# Mutating an antibody Fv against a chorismate mutase domain-containing protein

The target was a chorismate mutase domain-containing protein from unclassified Candidatus Omnitrophota.

Target sequence, possibly a single domain: MTTQIQLKWESQSLEKFNTVIRKIPLFHREIAKQVVTKKAALNAQARGSDTVEEPDIVRAFFSEVPKAFYSLMIRLLDEVKFNYREHEPK

Starting Fv, with VH and VL each numbered sequentially: VH: QVQLQQSGPRLVRPSQTLSLTCAISGDSVNKISRVWSWIRQSPSRGLEWLGRTYYVSGWLNDYAVSVKSRITVNPDTSRNQFTLQLNSVTPEDTALYYCARFRYKWGASDIWGQGTLVTVSS VL: QSALTQPASVSGSPGQSITISCTGTSSVIGDFFVLSWYQQHPDKAPKVLLYETFSRGSGVSSRFSGSKSGNTASLTISGLQAEDQADYHCSSFTDEDSLVFGGGTKLTVL

Here is the predicted structure of the unmutated complex.
């Protein structure tokens, strides 16, 4: 069964998200797009919102992207000016 | 327990098509973040990745440049398996062929089939 | 030629520690690439030892550890045992999303 989470996305955050996704290498891009999108929606729901916002997206990247790519991911998040530091795992 | 069971012929004539099957138990071929790969091993080339298939809103395939013109990897959700077809084989394609599950989050092939030694010879 | 270079062989005595290196170009090993290690006993399929450079696979002894510095990754085996005698392969991605493997290192336990 495929469950689709259909929440609104804050427009600037969506643009930034799409920019980050486009810069991920092709193979990882398609998988990362799917898993991060799903997790970001779950993160928004967990905080009681009907709208996906920047913290939901950033936390989703850290939880769903392989640790080996964290350096690239952090650089991409910084380039689009996502606030990633408070969500960065130790 | 996840297991990969390989099957297929062990002798193939030059210019024919090499076909192998990898049956999956304990996991699903169309599960997101699972990548299903073929890798071969020979004394002259070591371990060599050939290609992969994976499901992300639809099926995608990637193939190694060295075999891209001759290879097809097909999933089969109804039988929970995936196949390798390598066309126009030569003796250089003689190798031990493995199927493997690649875990996207781990960046590694964590489950391997038992291997099939395929000889390409007249 | 492989984009990842390993020594062809290493040896050690039971109880010793040994290290196997895997060196590549910055486009193969670096901040942006995944590195994994596999153990392969004769006539057996490879088995994952380390993934994400440092993480151990299921059931893998803490005697196996990984490190990375620049374009070189290392697998260290402490407290060598006879059953550690095997081939060891490193693996990573190219910048074109292909998997590559090192040429393999044969470990002999004397």
């Amino acid at each position: 069964m495929t469950t689709q989470i259909q929440l609104k996305w804050e427009s600037q955050s969506l643009e930034k998200f799409n920019t980050v996704i486009r810069k991920i290498p092709l193979f990882h891009r398609e998988i990362a797009k799917q898993v991060v999108t799903k997790k970001a929606a779950l993160n928004a729901q967990a905080r009681g919102s009907d709208t996906v916002e920047e913290p939901d997206i950033v936390r989703a990247f850290f939880s769903e992207v392989p640790k080996a790519f964290y350096s690239l991911m952090i650089r991409l998040l910084d380039e689009v000016k996502f606030n990633y530091r408070e969500h960065e795992p130790k | 327990q996840v297991q990969l069971q390989q099957s297929g012929p062990r002798l193939v004539r030059p210019s024919q098509t090499l076909s192998l099957t990898c049956a999956i138990s304990g996991d699903s071929v169309n599960k997101i973040s699972r990548v299903w790969s073929w890798i071969r091993q020979s004394p002259s080339r070591g371990l060599e990745w050939l290609g992969r298939t994976y499901y992300v809103s639809g099926w995608l395939n990637d193939y190694a440049v060295s075999v891209k013109s001759r290879i097809t990897v097909n999933p089969d959700t109804s039988r929970n398996q995936f196949t390798l077809q390598l066309n126009s084989v030569t003796p250089e394609d003689t190798a031990l062929y493995y199927c493997a599950r690649f875990r996207y989050k781990w960046g590694a092939s964590d489950i391997w089939g038992q291997g099939t030694l395929v000889t390409v010879s007249s | 030629q492989s984009a990842l270079t390993q020594p062809a062989s290493v040896s050690g005595s039971p109880g010793q520690s040994i290290t196997i290196s895997c060196t590549g170009t910055s486009s193969v090993i670096g901040d942006f690439f995944v590195l994994s290690w596999y153990q392969q006993h004769p006539d057996k399929a490879p088995k994952v030892l380390l993934y994400e450079t440092f993480s151990r696979g299921s059931g893998v002894s803490s005697r196996f550890s990984g490190s990375k510095s620049g374009n070189t990754a290392s697998l260290t085996i402490s407290g060598l045992q006879a059953e550690d005698q095997a081939d060891y392969h490193c693996s990573s991605f190219t910048d074109e999303d292909s998997l590559v493997f090192g040429g393999g290192t044969k470990l002999t336990v004397l």

All structures and binding changes described here were computed, not measured.

## The CDR3 loops and their neighbours

Round 1 combined VH S57N/K105F with VL F32Q/D97L. Owing to these mutations, the complex was predicted to weaken, and the starting Fv remained the working design. VL D97, in CDR-L3, had lain against target P25 and F27 and hydrogen-bonded to the backbone of L26 and F27. VH K105, in CDR-H3, had bonded to the backbone of target S63. Leucine and phenylalanine side chains cannot make such bonds, which may have mattered, but the variant could not be placed reliably and no single mutation could be blamed.

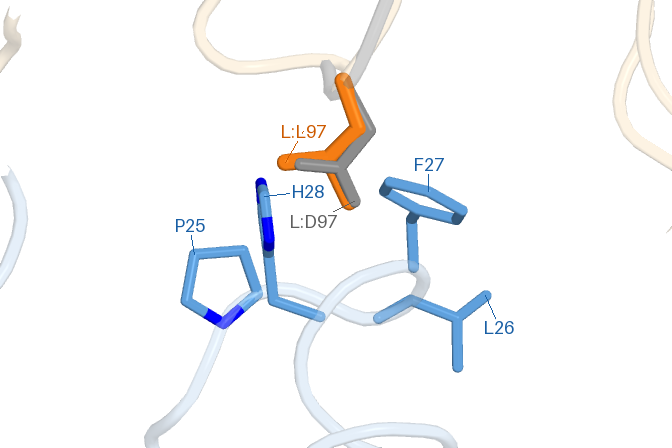
VL D97L laid onto the earlier pose near target P25, L26, F27 and H28, with the old side chain gray, the new one orange and target residues blue. Throughout, dashed lines are the polar contacts of just the one model drawn; the text follows the consensus of the predictions, so the two can differ.

A quick look at round 2, VH V56H/Y104L/K105M, suggested a loss of predicted binding. VH Y104 had nestled among target H28, I31, A32 and P66, while VH V56 touched target I31 and Q34. No trustworthy arrangement emerged for the variant. Leucine probably could not fill the space of the tyrosine ring, although the other mutations may have contributed.

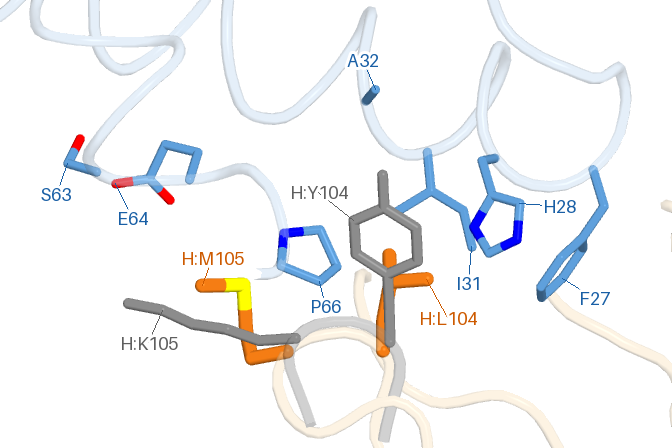
VH Y104L/K105M laid onto the earlier pose, with target H28, I31, A32, S63 and P66.

Under VL D97V, in round 3, the modelled interface became neither stronger nor weaker, and the mutation was not kept. Valine gave up the aspartate's hydrogen bonds but rested against target L26 and F27, and VL F93 gained contact with target F69. Nonpolar contact apparently made up the difference, so the loss of those bonds alone was unlikely to explain round 1.

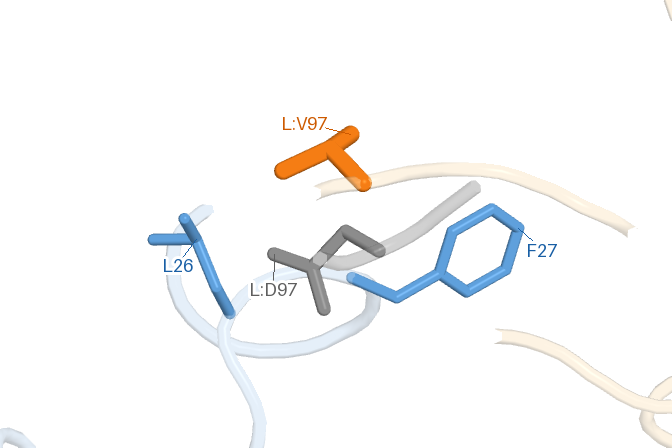
VL D97V beside target L26 and F27, with the old binder laid onto the new pose.

Round 4 brought VH S33D/Y54R and VL D31E/E52D: predicted binding deteriorated relative to the working design. VH Y54 had covered target I31, and VL E52 had hydrogen-bonded to the backbone of target K67; the other mutated residues only grazed the target. Arginine may have been a poor partner for isoleucine, and aspartate has less reach than glutamate, but the variant's position was too uncertain to check either idea.

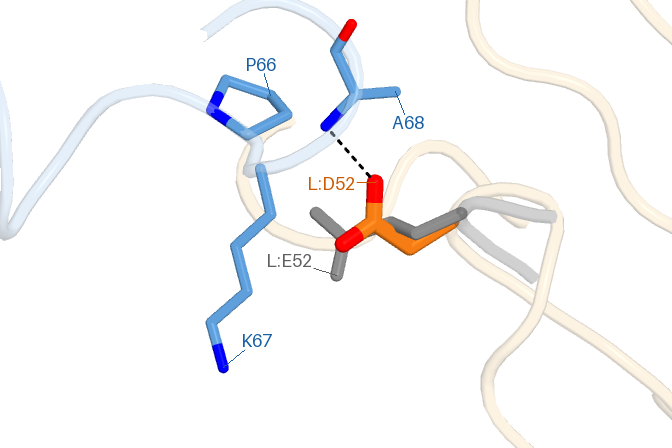
VL E52D beside target P66, K67 and A68.

Computed binding, given VH S57K/K105V and VL F33W/F93T in round 5, dropped. The mutations removed both the VH K105 bond to target S63 and the VL F93 ring that had leaned on target F27 and H28. Threonine would cover much less of that aromatic patch, a plausible cost, though there was no dependable model of the new contacts.

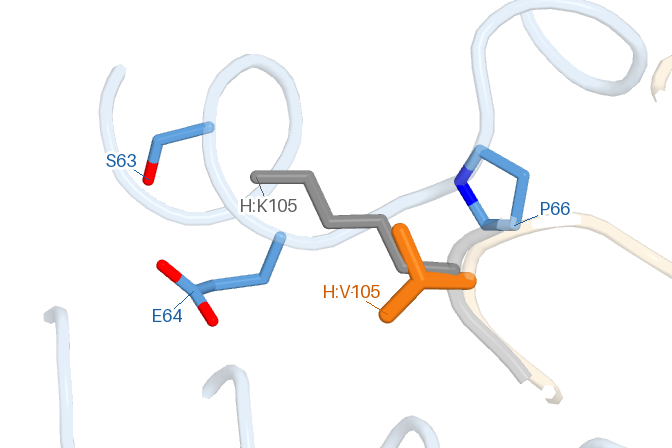
VH K105V near target S63, E64 and P66.

## VH along the target helix from F27 to V35

With VH Y54W alone, in round 6, the Fv's predicted hold loosened. Tyrosine had sat against target I31, whereas the tryptophan variant found no convincing placement. Being aromatic was evidently not enough at this CDR-H2 position. The larger ring may not have fitted, or the tyrosine hydroxyl may have mattered.

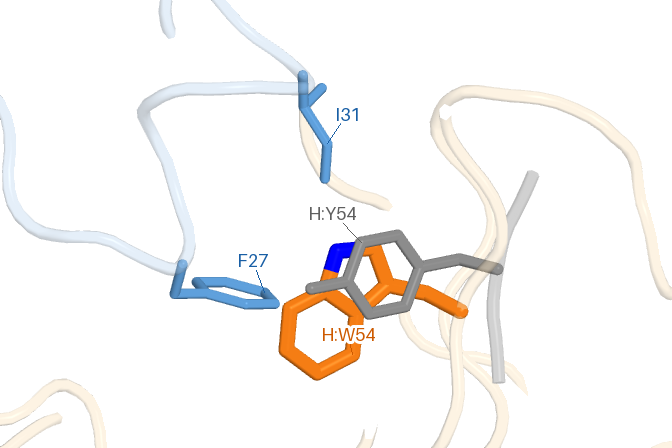
VH Y54W beside target F27 and I31.

Round 7 tried VH I32V/V56T/F102L with VL D31G. After these mutations, the complex was expected to hold about as before, and none was carried forward. VH T56, similar in shape to valine, kept the contacts with target I31 and Q34, and VH V32 settled against Q34. VH L102 lost the phenylalanine's contact with target F27, while VL G31 lost only glancing contacts. Either these changes mattered little or they offset one another.

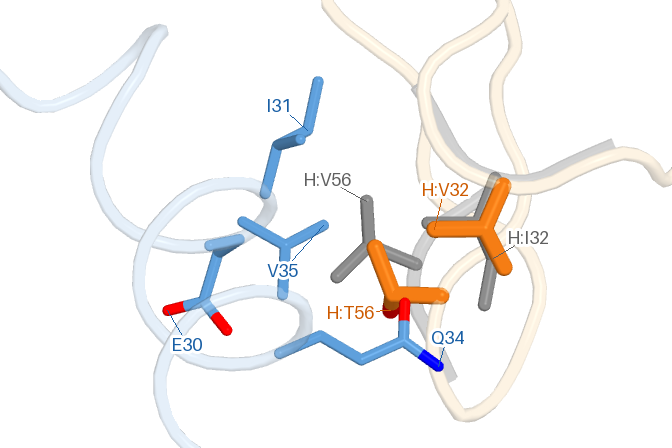
VH I32V/V56T with target E30, I31, Q34 and V35.

On a first reading, VH G107T in round 8 seemed to help predicted binding, and it entered the working design. Glycine had made no lasting contact, but threonine reached from CDR-H3 to press against target H28 and hydrogen-bond to it. Filling that space apparently outweighed the loss of the bond between VL E52 and the backbone of target K67.

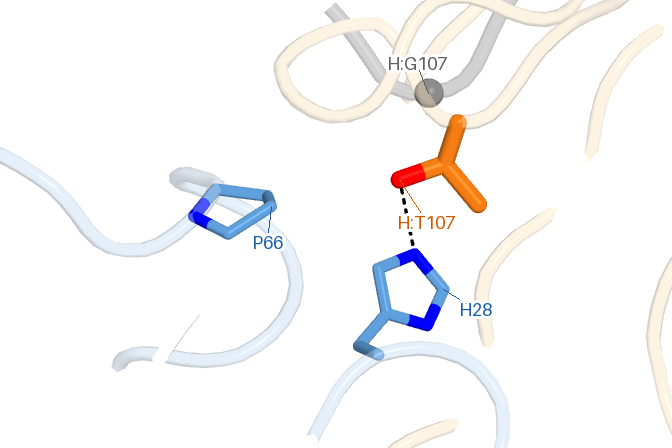
VH G107T beside target H28 and P66.

Under VH R52L/L60Y/T107D, in round 9, the interface was predicted to become far weaker. VH R52 had lain along target F27, VH L60 against target E30, and VH T107 against target H28. With all of them replaced, the Fv could not be positioned with confidence. Burying a charged aspartate in the threonine's place may have been costly, but its effect was not isolated.

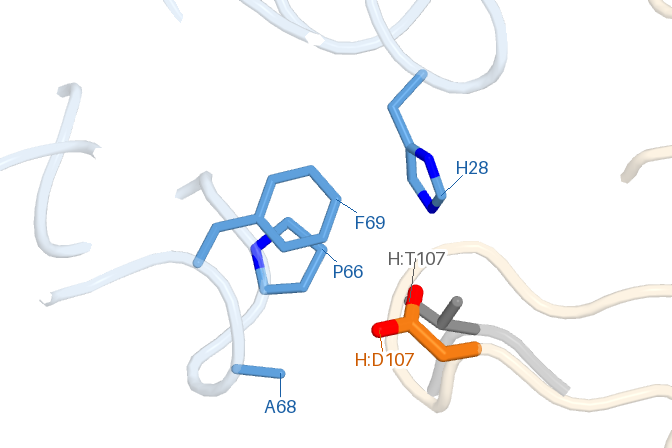
VH T107D laid onto the earlier pose, with target H28, P66, A68 and F69.

Round 10 introduced VH Y54N/V56K and VL D97I: computed binding fell below that of the working design. VH K56 formed a salt bridge with target E30 but gave up valine's contact with I31, which the smaller VH N54 still touched. VL I97 traded a bond to the target backbone for nonpolar contact. Elsewhere, VH R52 came away from target F27 and VL E52 regained its bond to target K67. The new polar interactions probably did not repay the thinner packing around target F27 and I31.

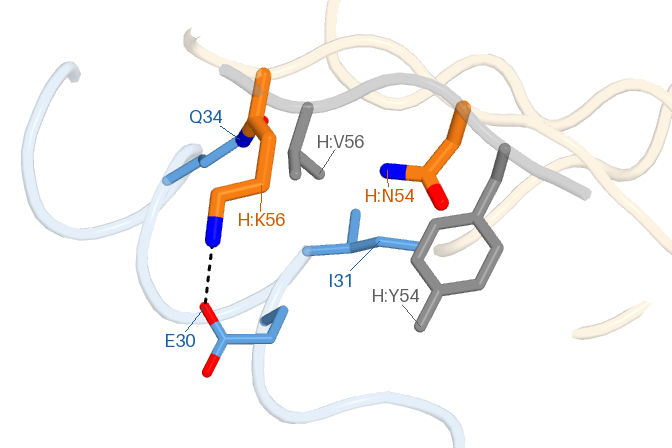
VH Y54N/V56K with target E30, I31 and Q34.

Predicted binding, given only VH T107S in round 11, dropped sharply. Serine keeps the hydroxyl that had bonded to target H28 but lacks threonine's methyl group, and the variant had no reliable binding geometry. This suggested that the branched shape mattered, through packing or by steadying the loop. The contacts did not explain why the original glycine had supported a defined pose when serine did not.

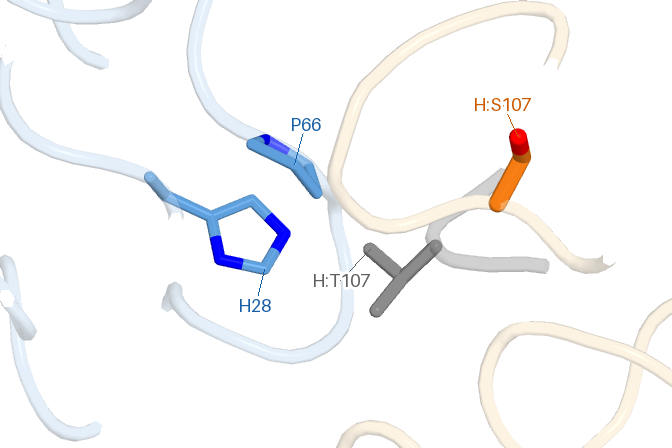
VH T107S laid onto the earlier pose beside target H28 and P66.

With VH S57Y, in round 12, the modelled grip on the target loosened greatly. Serine had merely brushed target Q34, so there was little direct contact to lose, yet no credible complex was found. The bulky ring may have crowded the helix or disturbed CDR-H2. Asparagine and lysine here had also accompanied losses, though only alongside other mutations.

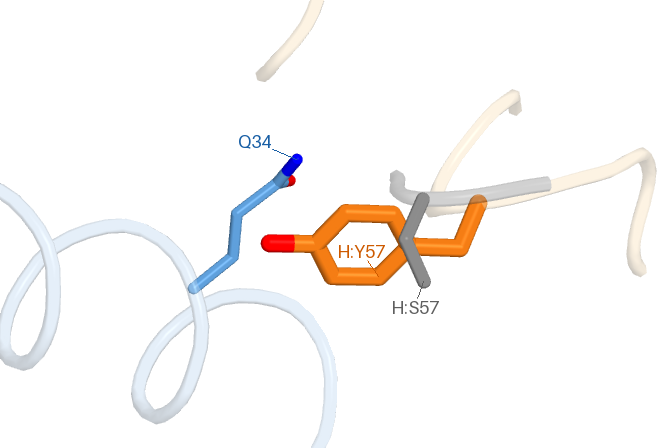
VH S57Y beside target Q34.

## CDR-L1 and the rim of the interface

Round 13 tested VL F32L/S55N/L99M. Owing to this set, the predicted complex strengthened greatly, and all three mutations joined the working design. VL F32 had rested on target L72, whereas leucine contacted P25, F69 and L72 together. VL M99 lay against target F27, which leucine had scarcely reached, and VL N55 made no steady contact.

Elsewhere, VH K105 gained contact with target E64, VL E52 recovered its bond to target K67, and VL D97 lost its bond to target L26. A closer fit of flexible, nonpolar side chains to the hydrophobic surface was the likeliest explanation, although the credit could not be divided.

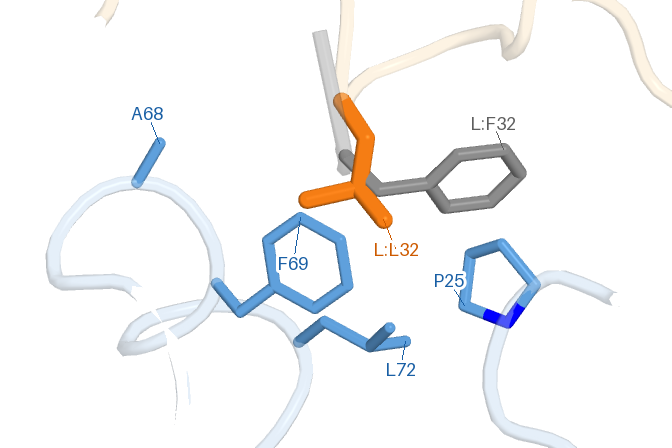
VL F32L among target P25, A68, F69 and L72.

A quick pass over round 14, VH R34L/V35T with VL I29T/D31N, pointed to better predicted binding, and all four were kept. The mutated residues' own contacts did not explain it. VH L34 stayed clear of the target, VH T35 only skimmed target I31, VL T29 lost contact with target P25, and VL N31 gave up a salt bridge to target R75.

The gains appeared elsewhere: framework VH W49 met target F27, VH Y54 met target E30, and VH T107 met target P66. Meanwhile VL F93 left target P25, and VH T107 lost its hydrogen bond to target H28, consistent with its shape mattering more than that bond. The Fv may have settled slightly differently on the target.

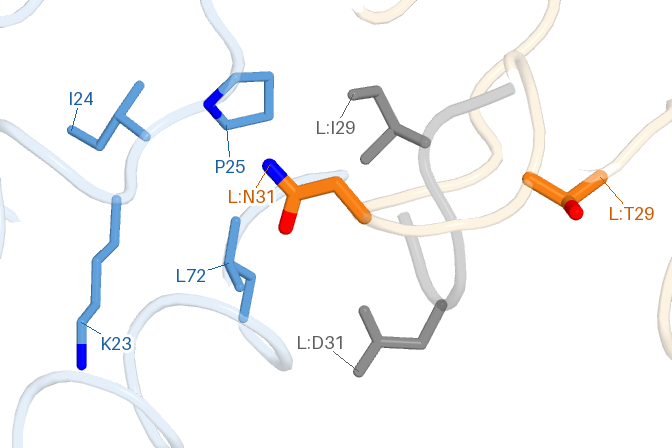
VL I29T/D31N near target K23, I24, P25 and L72, with the old binder laid onto the new pose.

Under VH L60D and VL N31S/D97G/S98N, in round 15, the computed interface became much weaker. VH L60 had lain against target E30, so aspartate there may have introduced charge repulsion. Glycine also removed the VL D97 side chain beside target L26 and could have loosened CDR-L3. Both ideas remained inferences, because the variant's placement was unresolved.

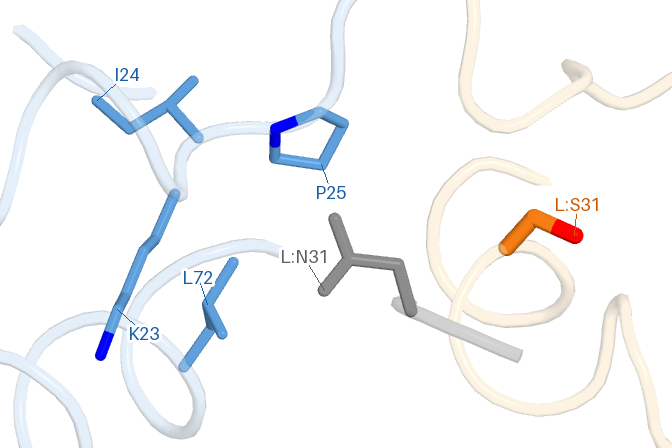
VL N31S laid onto the earlier pose, with target K23, I24, P25 and L72.

Round 16 made VH Y55F/V56S/K105E: binding was predicted to deteriorate against the working design. VH F55 stayed marginal, while VH S56 hydrogen-bonded to target Q34 and the E30 backbone but no longer covered I31. VH E105 lost lysine's bond to target S63 and its contacts with E64 and V65. A negatively charged glutamate cannot donate that bond and may have been repelled by target E64, so either of the latter mutations could have hurt.

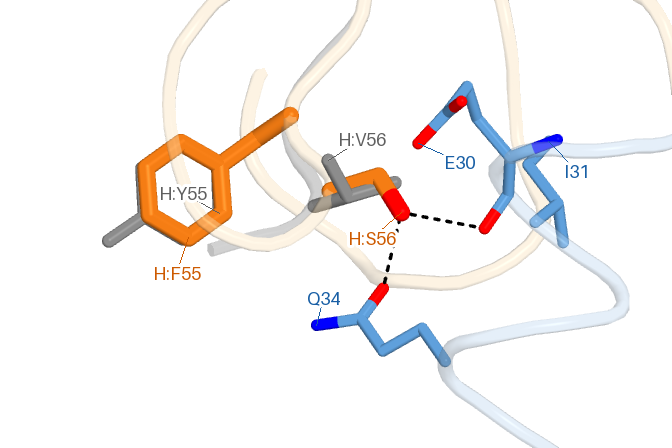
VH Y55F/V56S with target E30, I31 and Q34.

Expected binding, given VH S33G and VL L32E/D97P in round 17, stayed about level, and the working design was unchanged. VL E32 kept contact with target F69 and exchanged the packing against P25 and L72 for a salt bridge to R75. VL P97 lay against target L26 and F27, and VH G33 remained peripheral. VL V34 also reached target F69 and VL D95 bonded to the target L26 backbone, while VH K105 left target E64. The gains and losses seemed to balance.

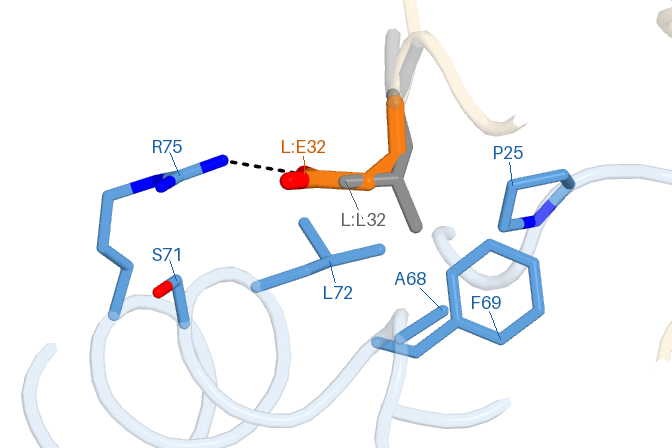
VL L32E among target P25, F69, L72 and R75.

## The assembled interface

The best design overall came from round 14 and was predicted to bind far better than the start. It carried VH R34L/V35T/G107T and VL I29T/D31N/F32L/S55N/L99M, and its interface was modelled with confidence.

Final sequence: VH: QVQLQQSGPRLVRPSQTLSLTCAISGDSVNKISLTWSWIRQSPSRGLEWLGRTYYVSGWLNDYAVSVKSRITVNPDTSRNQFTLQLNSVTPEDTALYYCARFRYKWTASDIWGQGTLVTVSS VL: QSALTQPASVSGSPGQSITISCTGTSSVTGNLFVLSWYQQHPDKAPKVLLYETFNRGSGVSSRFSGSKSGNTASLTISGLQAEDQADYHCSSFTDEDSMVFGGGTKLTVL

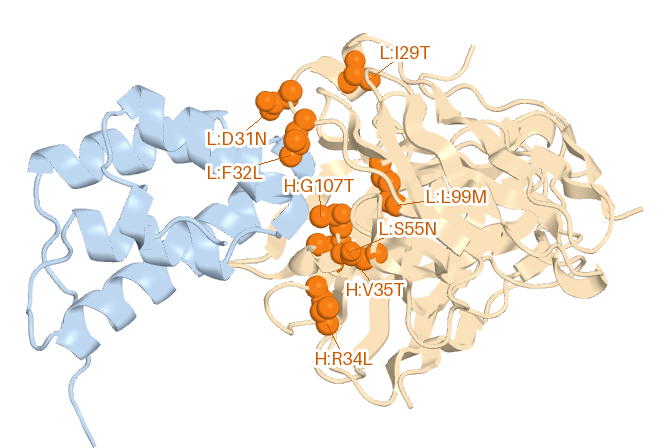
The whole final complex, with the target pale blue, the binder pale orange and side chains that differ from the start as orange spheres.

The predictions favored close nonpolar packing around target F27, H28 and I31. Target F27 was enclosed by VH W49, R52 and F102 together with VL F93 and M99, although leucine at VH 102 was tolerated in one combination. Target I31 suited tyrosine at VH 54 and a small branched residue, valine or threonine, at VH 56. The ring of VH Y104 bridged this helix and the target loop at V65 and P66. Threonine at VH 107, against target H28 and P66, was the preference best supported by single mutations.

Around that core, the favored designs kept VH K105 and VL E52, long polar side chains that bonded to the target backbone at S63 and at K67 and A68, respectively. Leucine at VL 32 fitted target P25, F69 and L72, with glutamate a possible alternative, and VL 97 accepted valine as readily as aspartate.

The predictions argued against tryptophan at VH 54, tyrosine at VH 57 and serine at VH 107. Less directly, since the mutations came in groups, they disfavored acidic residues at VH 60, 105 and 107, loss of the rings at VH 104 and VL 93, and giving up coverage of target I31 for new polar bonds.